# A minibinder on the surface of a bacterial DUF1579 protein

The binder covers a patch of strands and loops, with a short helical stretch at one edge, on a bacterial DUF1579 domain-containing protein. This surface mixes aromatic, aliphatic and charged side chains with exposed backbone.

Target sequence: MRLLLSTAPGEDRKDAMQLYGQLAGKWQTTITYYPINGPERTAIGEWEFGYALEGRAVIDVWQIPTRATALDTGISVECGLCVRVYDPVLDLWKFTFHGPLYRTTINMLAYPIGNEIVQERLEGRDIVRWIFSDITWNDFNWRAIRSKDGGRSWRTEQVLQAKRSEN

Starting binder, 87 residues: SSSSSSLSFSSDSSLRKAIRETAEFVAGGNDPEIKKKLAKMSYEELVEAAEKQVEKELRESGGGFESAMLKHLAEIAEDLREELARR

Backbone model:
């Protein structure tokens, strides 16, 4: 029995854990970056979701390129560790991303809107959203978008397609 | 047995392909015409293209996540340049 990782959602959070629990497992990803003043960049990577804290947290790690490629080349482009915890008083999720290669820590609030999972933060006057969409057992889409006008219009900064790779 | 030597020897072409694909990623561009141009470059030309592209983007970046990503891509380009120098 491992303290670090759990195999299932916790009983005291069972219903809430379904939101991110549908993503549990391993995914091969294709991500495209849309920089403001540069070319599009596309890479293949990996994203893995699991449980921690006796099923009270969803954790994930993601990276580009894939682990096999990064080990071969000794080069990592991006990687991150995320922790997601439900707050039953606020009825929302608190999300933290740690990206060591870019030395970033990002905090967001997360909640469902329809069939999407919206993760949102304010960045100065900008609204930033990281959104899971079109979620099935085998596939999901994800996008990072930004609004500079209070949510009236949105620029797409990144898109990602994921395909389940194990189980 | 010689199985470990065959693995390390036979994987050289896949390693060179992966490193070249990394350089192409840093240089950027999903446009088929840009990809064709990058594919025809020598490795040295490709590393130079990647360095120049990232430097240009850094001069124009406003900060934040994109700037942090570009700084890391610049470090990757430097690593690729150092790999060239070892040849």
């Amino acid at each position: 029995m491992r303290l670090l990782l759990s195999t299932a959602p916790g009983e005291d959070r069972k219903d809430a854990m379904q939101l991110y629990g549908q993503l549990a497992g391993k995914w091969q990803t294709t991500i495209t970056y849309y920089p403001i003043n540069g070319p599009e960049r596309t890479a293949i990577g990996e994203w893995e979701f699991g449980y921690a804290l006796e099923g009270r947290a969803v954790i994930d790690v993601w990276q580009i390129p894939t682990r096999a490629t990064a080990l071969d080349t000794g080069i990592s482009v991006e990687c991150g560790l995320c922790v997601r915890v439900y707050d039953p008083v606020l009825d929302l999720w608190k999300f933290t991303f740690h990206g060591p290669l870019y030395r970033t820590t990002i905090n967001m609030l997360a909640y469902p809107i329809g069939n999407e999972i919206v993760q949102e933060r304010l960045e100065g006057r900008d609204i930033v959203r990281w959104i899971f969409s079109d979620i099935t057992w085998n596939d999901f889409n994800w996008r990072a978008i930004r609004s500079k006008d209070g949510g009236r219009s949105w620029r797409t900064e990144q898109v990602l397609q994921a395909k389940r790779s194990e189980n | 047995s010689s199985s470990s030597s065959s693995l390390s020897f036979s994987s050289d072409s896949s390693l060179r392909k992966a490193i070249r694909e990394t350089a192409e990623f840093v240089a950027g561009g999903n446009d088929p015409e840009i990809k064709k141009k990058l594919a025809k470059m020598s490795y040295e030309e490709l590393v130079e293209a990647a360095e120049k592209q990232v430097e240009k983007e850094l001069r124009e970046s406003g900060g934040g996540f994109e700037s942090a990503m570009l700084k890391h891509l610049a470090e990757i380009a430097e690593d690729l340049r150092e790999e060239l120098a070892r040849r």

All structures and binding effects described here come from computational prediction rather than experiment. Each design is compared with the parent sequence, the best one up to that point.

## Around the target's Arg41

The first design combines Leu15→Trp + Asn30→Arg + Gln53→Arg + Glu66→Asp. In the parent, Leu15 touches target Asp72 and Thr73, Asn30 hydrogen-bonds to Glu40 and Thr42, Gln53 rests on Pro39, and Glu66 meets Pro35 and pairs with Arg155. The design ranks far lower. No reliable bound arrangement emerges, and no single replacement can be blamed.

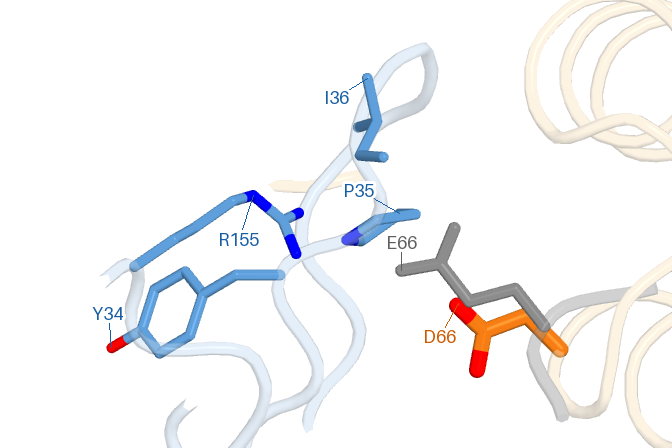
Glu66→Asp overlaid on the parent's pose near target Pro35 and Arg155, with the old side chain gray, the new orange and target residues blue. These views use one predicted model apiece and draw its polar contacts as dashes; the description keeps to bonds found in a majority of the models.

Leu15→Met + Glu57→Ile + His72→Asp + Leu73→Ala again alters the contact with target Asp72 and Thr73. Binder Glu57 forms a salt bridge with Arg41, Leu73 lies against that arginine, and His72 hydrogen-bonds to the Ser76 backbone while touching Val77, Leu101 and Tyr102. The set is predicted to weaken binding greatly. The binder's placement becomes uncertain, perhaps because several contacts are disturbed together.

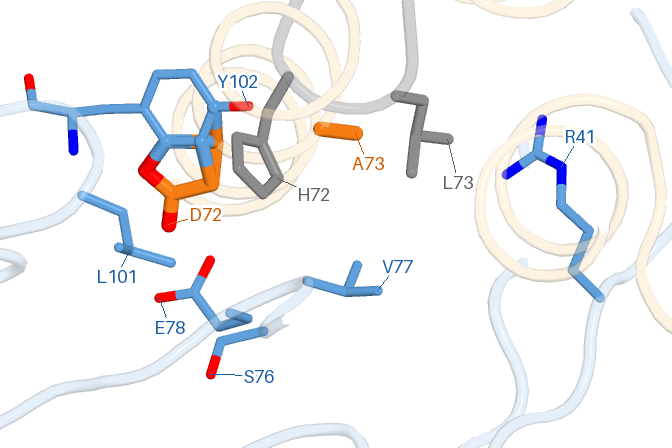
His72→Asp + Leu73→Ala near target Arg41, Ser76, Val77 and Tyr102.

Glu57→Ser changes only the residue that pairs with target Arg41 and lies against Gly38. It underperforms in silico. Serine merely grazes this loop, and the lost charge pairing is the likely cost.

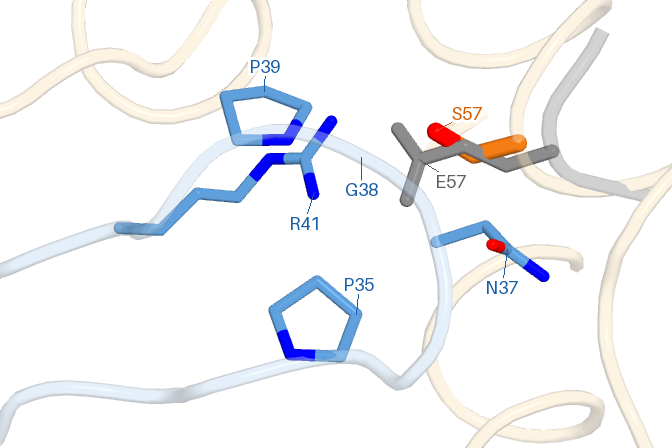
Glu57→Ser beside target Gly38, Pro39 and Arg41.

Val26→Lys replaces a helix 1 residue whose backbone hydrogen-bonds to target Arg41. The design ranks much lower, with no dependable docking position. Lysine keeps the same backbone, so the trouble probably lies in placing a long, positive side chain near the arginine.

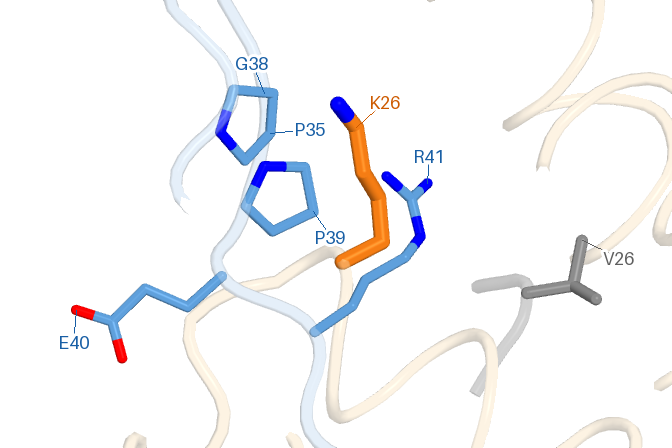
Val26→Lys overlaid on the parent's pose near target Pro39, Glu40 and Arg41.

## Helix 4 and the target's Tyr102 patch

His72→Asp, now alone, replaces the binder ring that meets target Ser76, Val77, Leu101 and Tyr102. It is predicted to weaken binding. Aspartate keeps only the Tyr102 contact, and helix 1 loses contacts too; a short, charged group seems ill suited to this largely nonpolar patch. The drop is smaller than in the earlier combination, suggesting that the other replacements there also cost something.

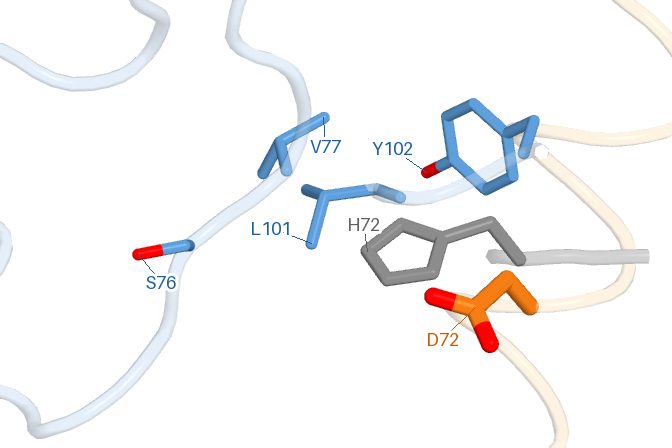
His72→Asp among target Ser76, Val77, Leu101 and Tyr102.

Phe65→Ile exchanges a ring lying against target Tyr102 for a branched side chain. This design ranks lower. Isoleucine touches Ile106 instead, and giving up Tyr102 without an adequate substitute may explain the result.

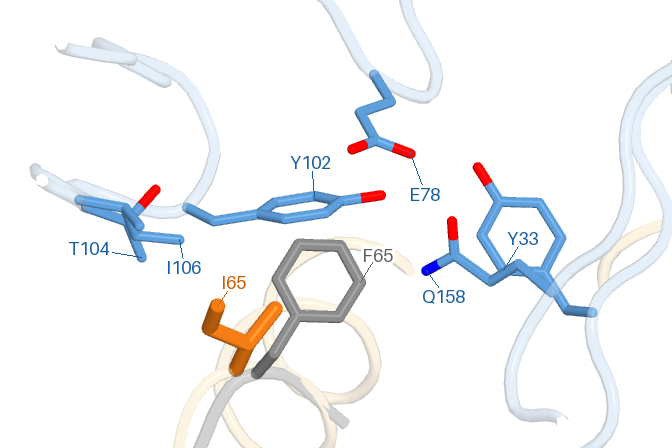
Phe65→Ile near target Tyr102, Thr104 and Ile106.

Glu78→Arg reverses the charge of a binder residue with no lasting target contact. It outperforms in silico and becomes the parent sequence. The arginine has no lasting contact either, so any effect appears indirect. Along helix 1, Lys17 gains a salt bridge to target Asp72 and Ala18 meets Ile75, while Leu15 and Ile19 lose their contacts.

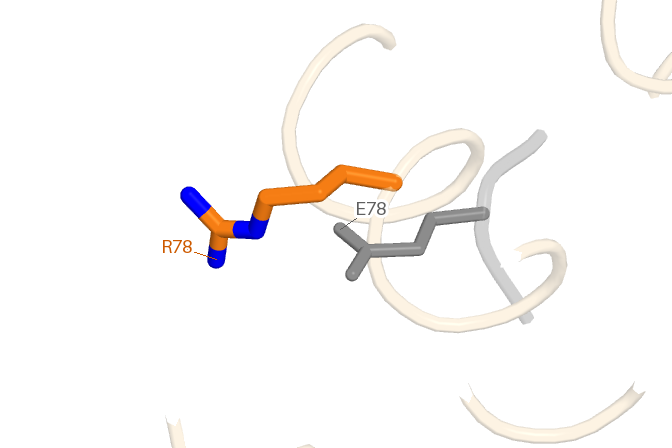
Glu78→Arg on the binder, with no target residue close enough to draw.

## Helix 1 and the target's Thr73 edge

Glu21→Gln removes the charge from a binder residue resting on target Thr73. The ranking holds about level, and the parent stays. Glutamine only brushes Pro65, Thr69 and Thr73, so neutrality alone seems to offer little.

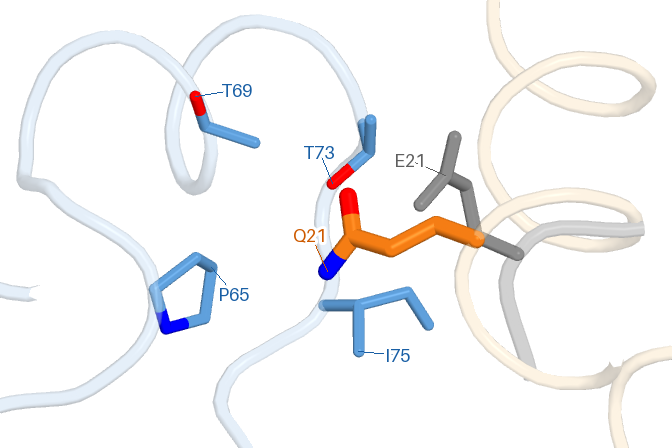
Glu21→Gln near target Pro65, Thr69, Thr73 and Ile75.

Glu21→Tyr puts a ring at the same contact with target Thr73. This is predicted to strengthen binding and is carried forward. Tyrosine lies against Pro65, Thr69, Thr73 and Ile75, and its broad face probably covers nonpolar surface that neither glutamate nor glutamine fills.

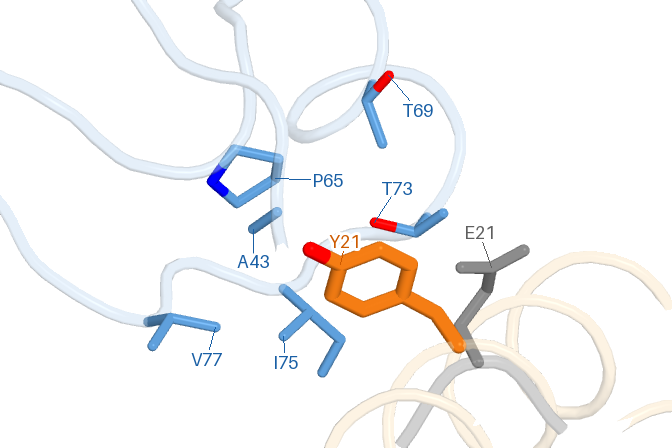
Glu21→Tyr against target Pro65, Thr69, Thr73 and Ile75.

Asn30→His alters the binder loop after helix 1, where asparagine now touches target Thr42. Predicted binding is essentially unchanged, and the parent is kept. Histidine reaches Glu40 as well, to no evident benefit.

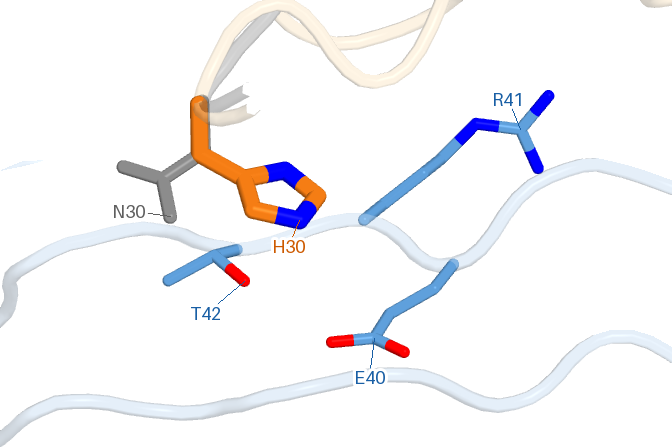
Asn30→His beside target Glu40, Arg41 and Thr42.

Ser14→Gln + Ala18→Gly + Ala27→Leu + His72→Tyr spans helices 1 and 4. Beforehand, Ser14 and Ala27 graze target Thr73 and Pro39 respectively, Ala18 rests on Ile75, and His72 occupies the patch beside Ser76. The design ranks higher, and all four replacements enter the parent sequence.

Gln14 hydrogen-bonds to the backbone of target Leu71 and touches Thr73 and Gly74. Tyr72 preserves the histidine's hydrogen bond and contacts while also lying against Ser76. Gly18 and Leu27 make only glancing contact, and binder salt bridges to Arg103 and Arg155 disappear. The longer glutamine and larger ring are plausible contributors, but neither is tested alone.

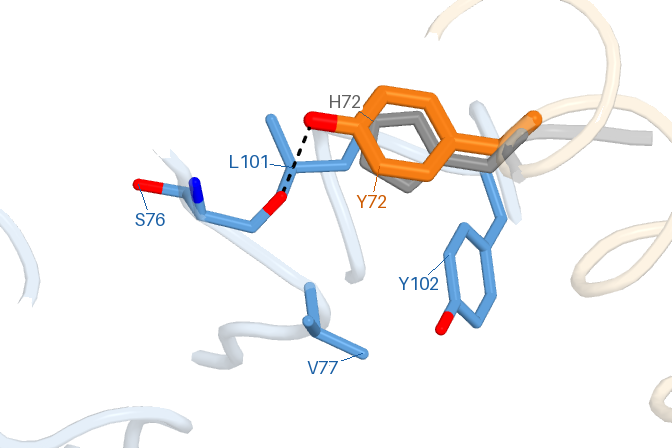
His72→Tyr among target Ser76, Val77, Leu101 and Tyr102.

Phe25→Leu shrinks a binder side chain that touches target Tyr33, Arg41, Thr42, Ala43 and Val77. The design performs about equally in silico and is not adopted. Leucine retains only Val77, which binder Tyr21 now also reaches, possibly in compensation.

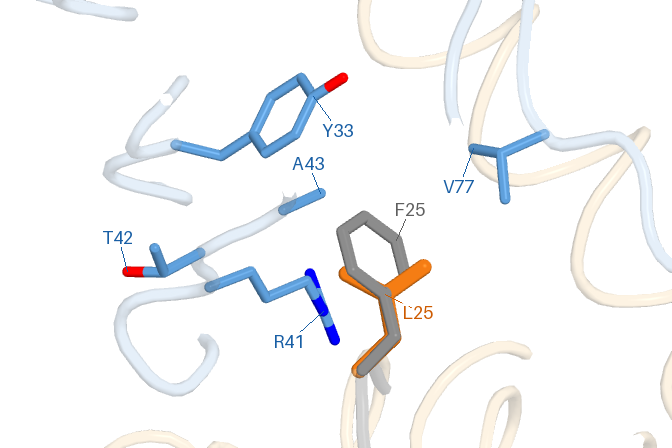
Phe25→Leu near target Tyr33, Arg41, Ala43 and Val77.

Phe9→Ile changes a binder loop residue resting on target Gly74. Its rank hardly moves, so phenylalanine remains. Isoleucine just skims Thr73 and Gly74, suggesting that this outlying contact matters little.

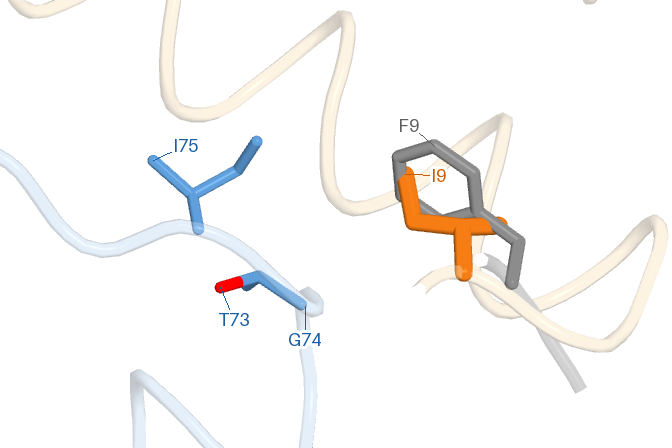
Phe9→Ile beside target Thr73, Gly74 and Ile75.

## Helices 3 and 4 and the rim

Gln53→Lys adds a charge where the binder meets target Pro39. No clear change in binding is predicted, and the parent stands. Lysine keeps the contact, probably because either side chain can lay its methylene groups against proline.

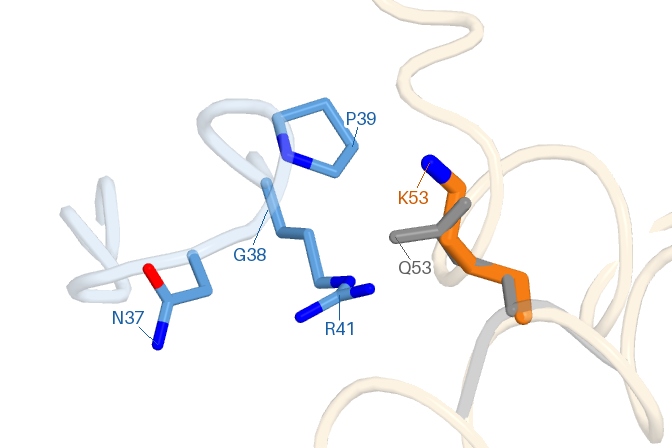
Gln53→Lys near target Gly38, Pro39 and Arg41.

Phe65→Glu replaces a ring that in the current parent touches target Glu78, Phe97, Tyr102 and Ile106. The design ranks alongside the parent without displacing it. Glutamate touches Ile106 and forms a salt bridge with Arg121. That pairing may offset the lost packing as isoleucine could not, although the two are tested in different parents.

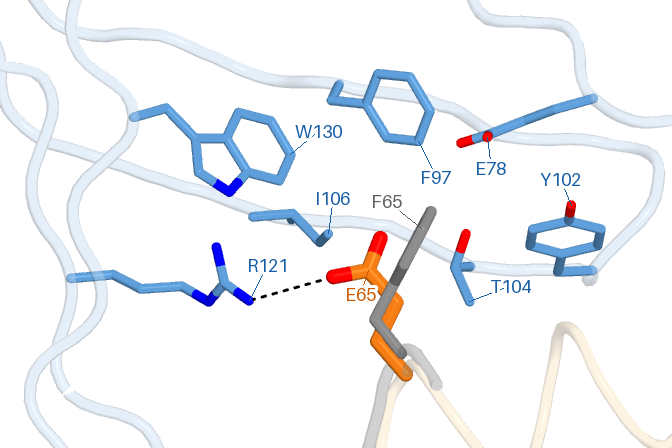
Phe65→Glu near target Phe97, Tyr102, Ile106 and Arg121.

In Asn30→Lys + Arg78→Ala + Asp79→Ala + Ala85→Arg, only binder Asn30 starts with a persistent contact, to target Thr42. Performance in silico is about the same, and the set is left behind. Lysine keeps that contact and the other positions still make none. Arginine at binder position 78 thus seems dispensable in this setting.

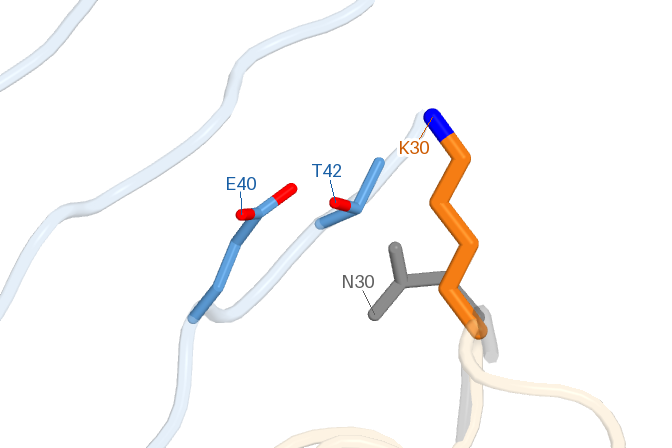
Asn30→Lys beside target Glu40 and Thr42.

Leu80→Ile reshapes a helix 4 side chain lying on target Ile75. Predicted binding stays much the same, and leucine is retained. Isoleucine makes only slight contact, so close packing here appears optional.

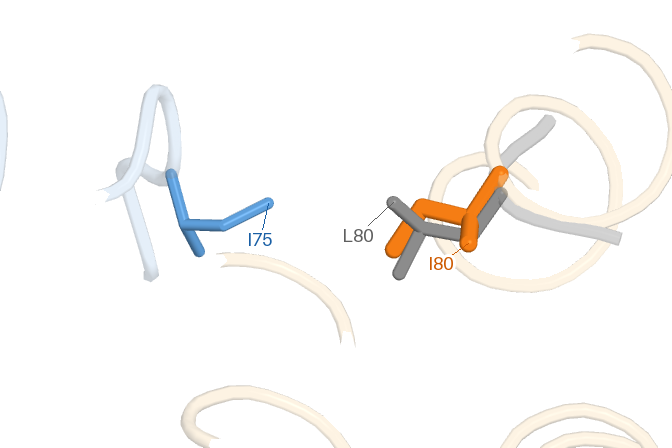
Leu80→Ile beside target Ile75.

## The interface as a whole

The best design carries Ser14→Gln + Ala18→Gly + Glu21→Tyr + Ala27→Leu + His72→Tyr + Glu78→Arg. It ranks far higher than the start, and its interface is predicted with confidence.

Final binder: SSSSSSLSFSSDSQLRKGIRYTAEFVLGGNDPEIKKKLAKMSYEELVEAAEKQVEKELRESGGGFESAMLKYLAEIARDLREELARR

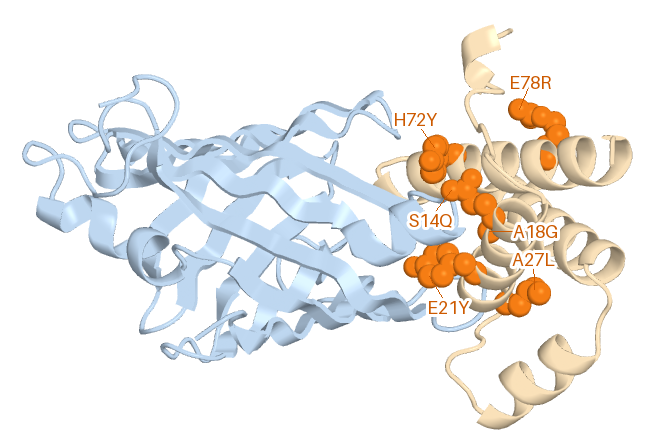
The final complex, with the target pale blue, the binder pale orange and side chains that differ from the start as orange spheres.

The predictions favor a binder that covers nonpolar patches with rings while meeting nearby charges and backbone groups. Binder position 21 prefers tyrosine over target Pro65, Thr69, Thr73 and Ile75. Position 72 suits histidine or tyrosine, which hydrogen-bond to the Ser76 backbone and cover Val77, Leu101 and Tyr102. Position 57 favors glutamate opposite Arg41, with valine retained at 26. Binder Gln14 and Lys17 engage the target's helical edge, though their separate worth is untested.

Binder position 25 accepts either of the hydrophobic residues tried, and 65 accepts phenylalanine or a glutamate that reaches target Arg121. Positions 9, 30, 53 and 80 tolerate modest variation. The predictions argue against lysine at 26, serine at 57, isoleucine at 65 and aspartate at 72.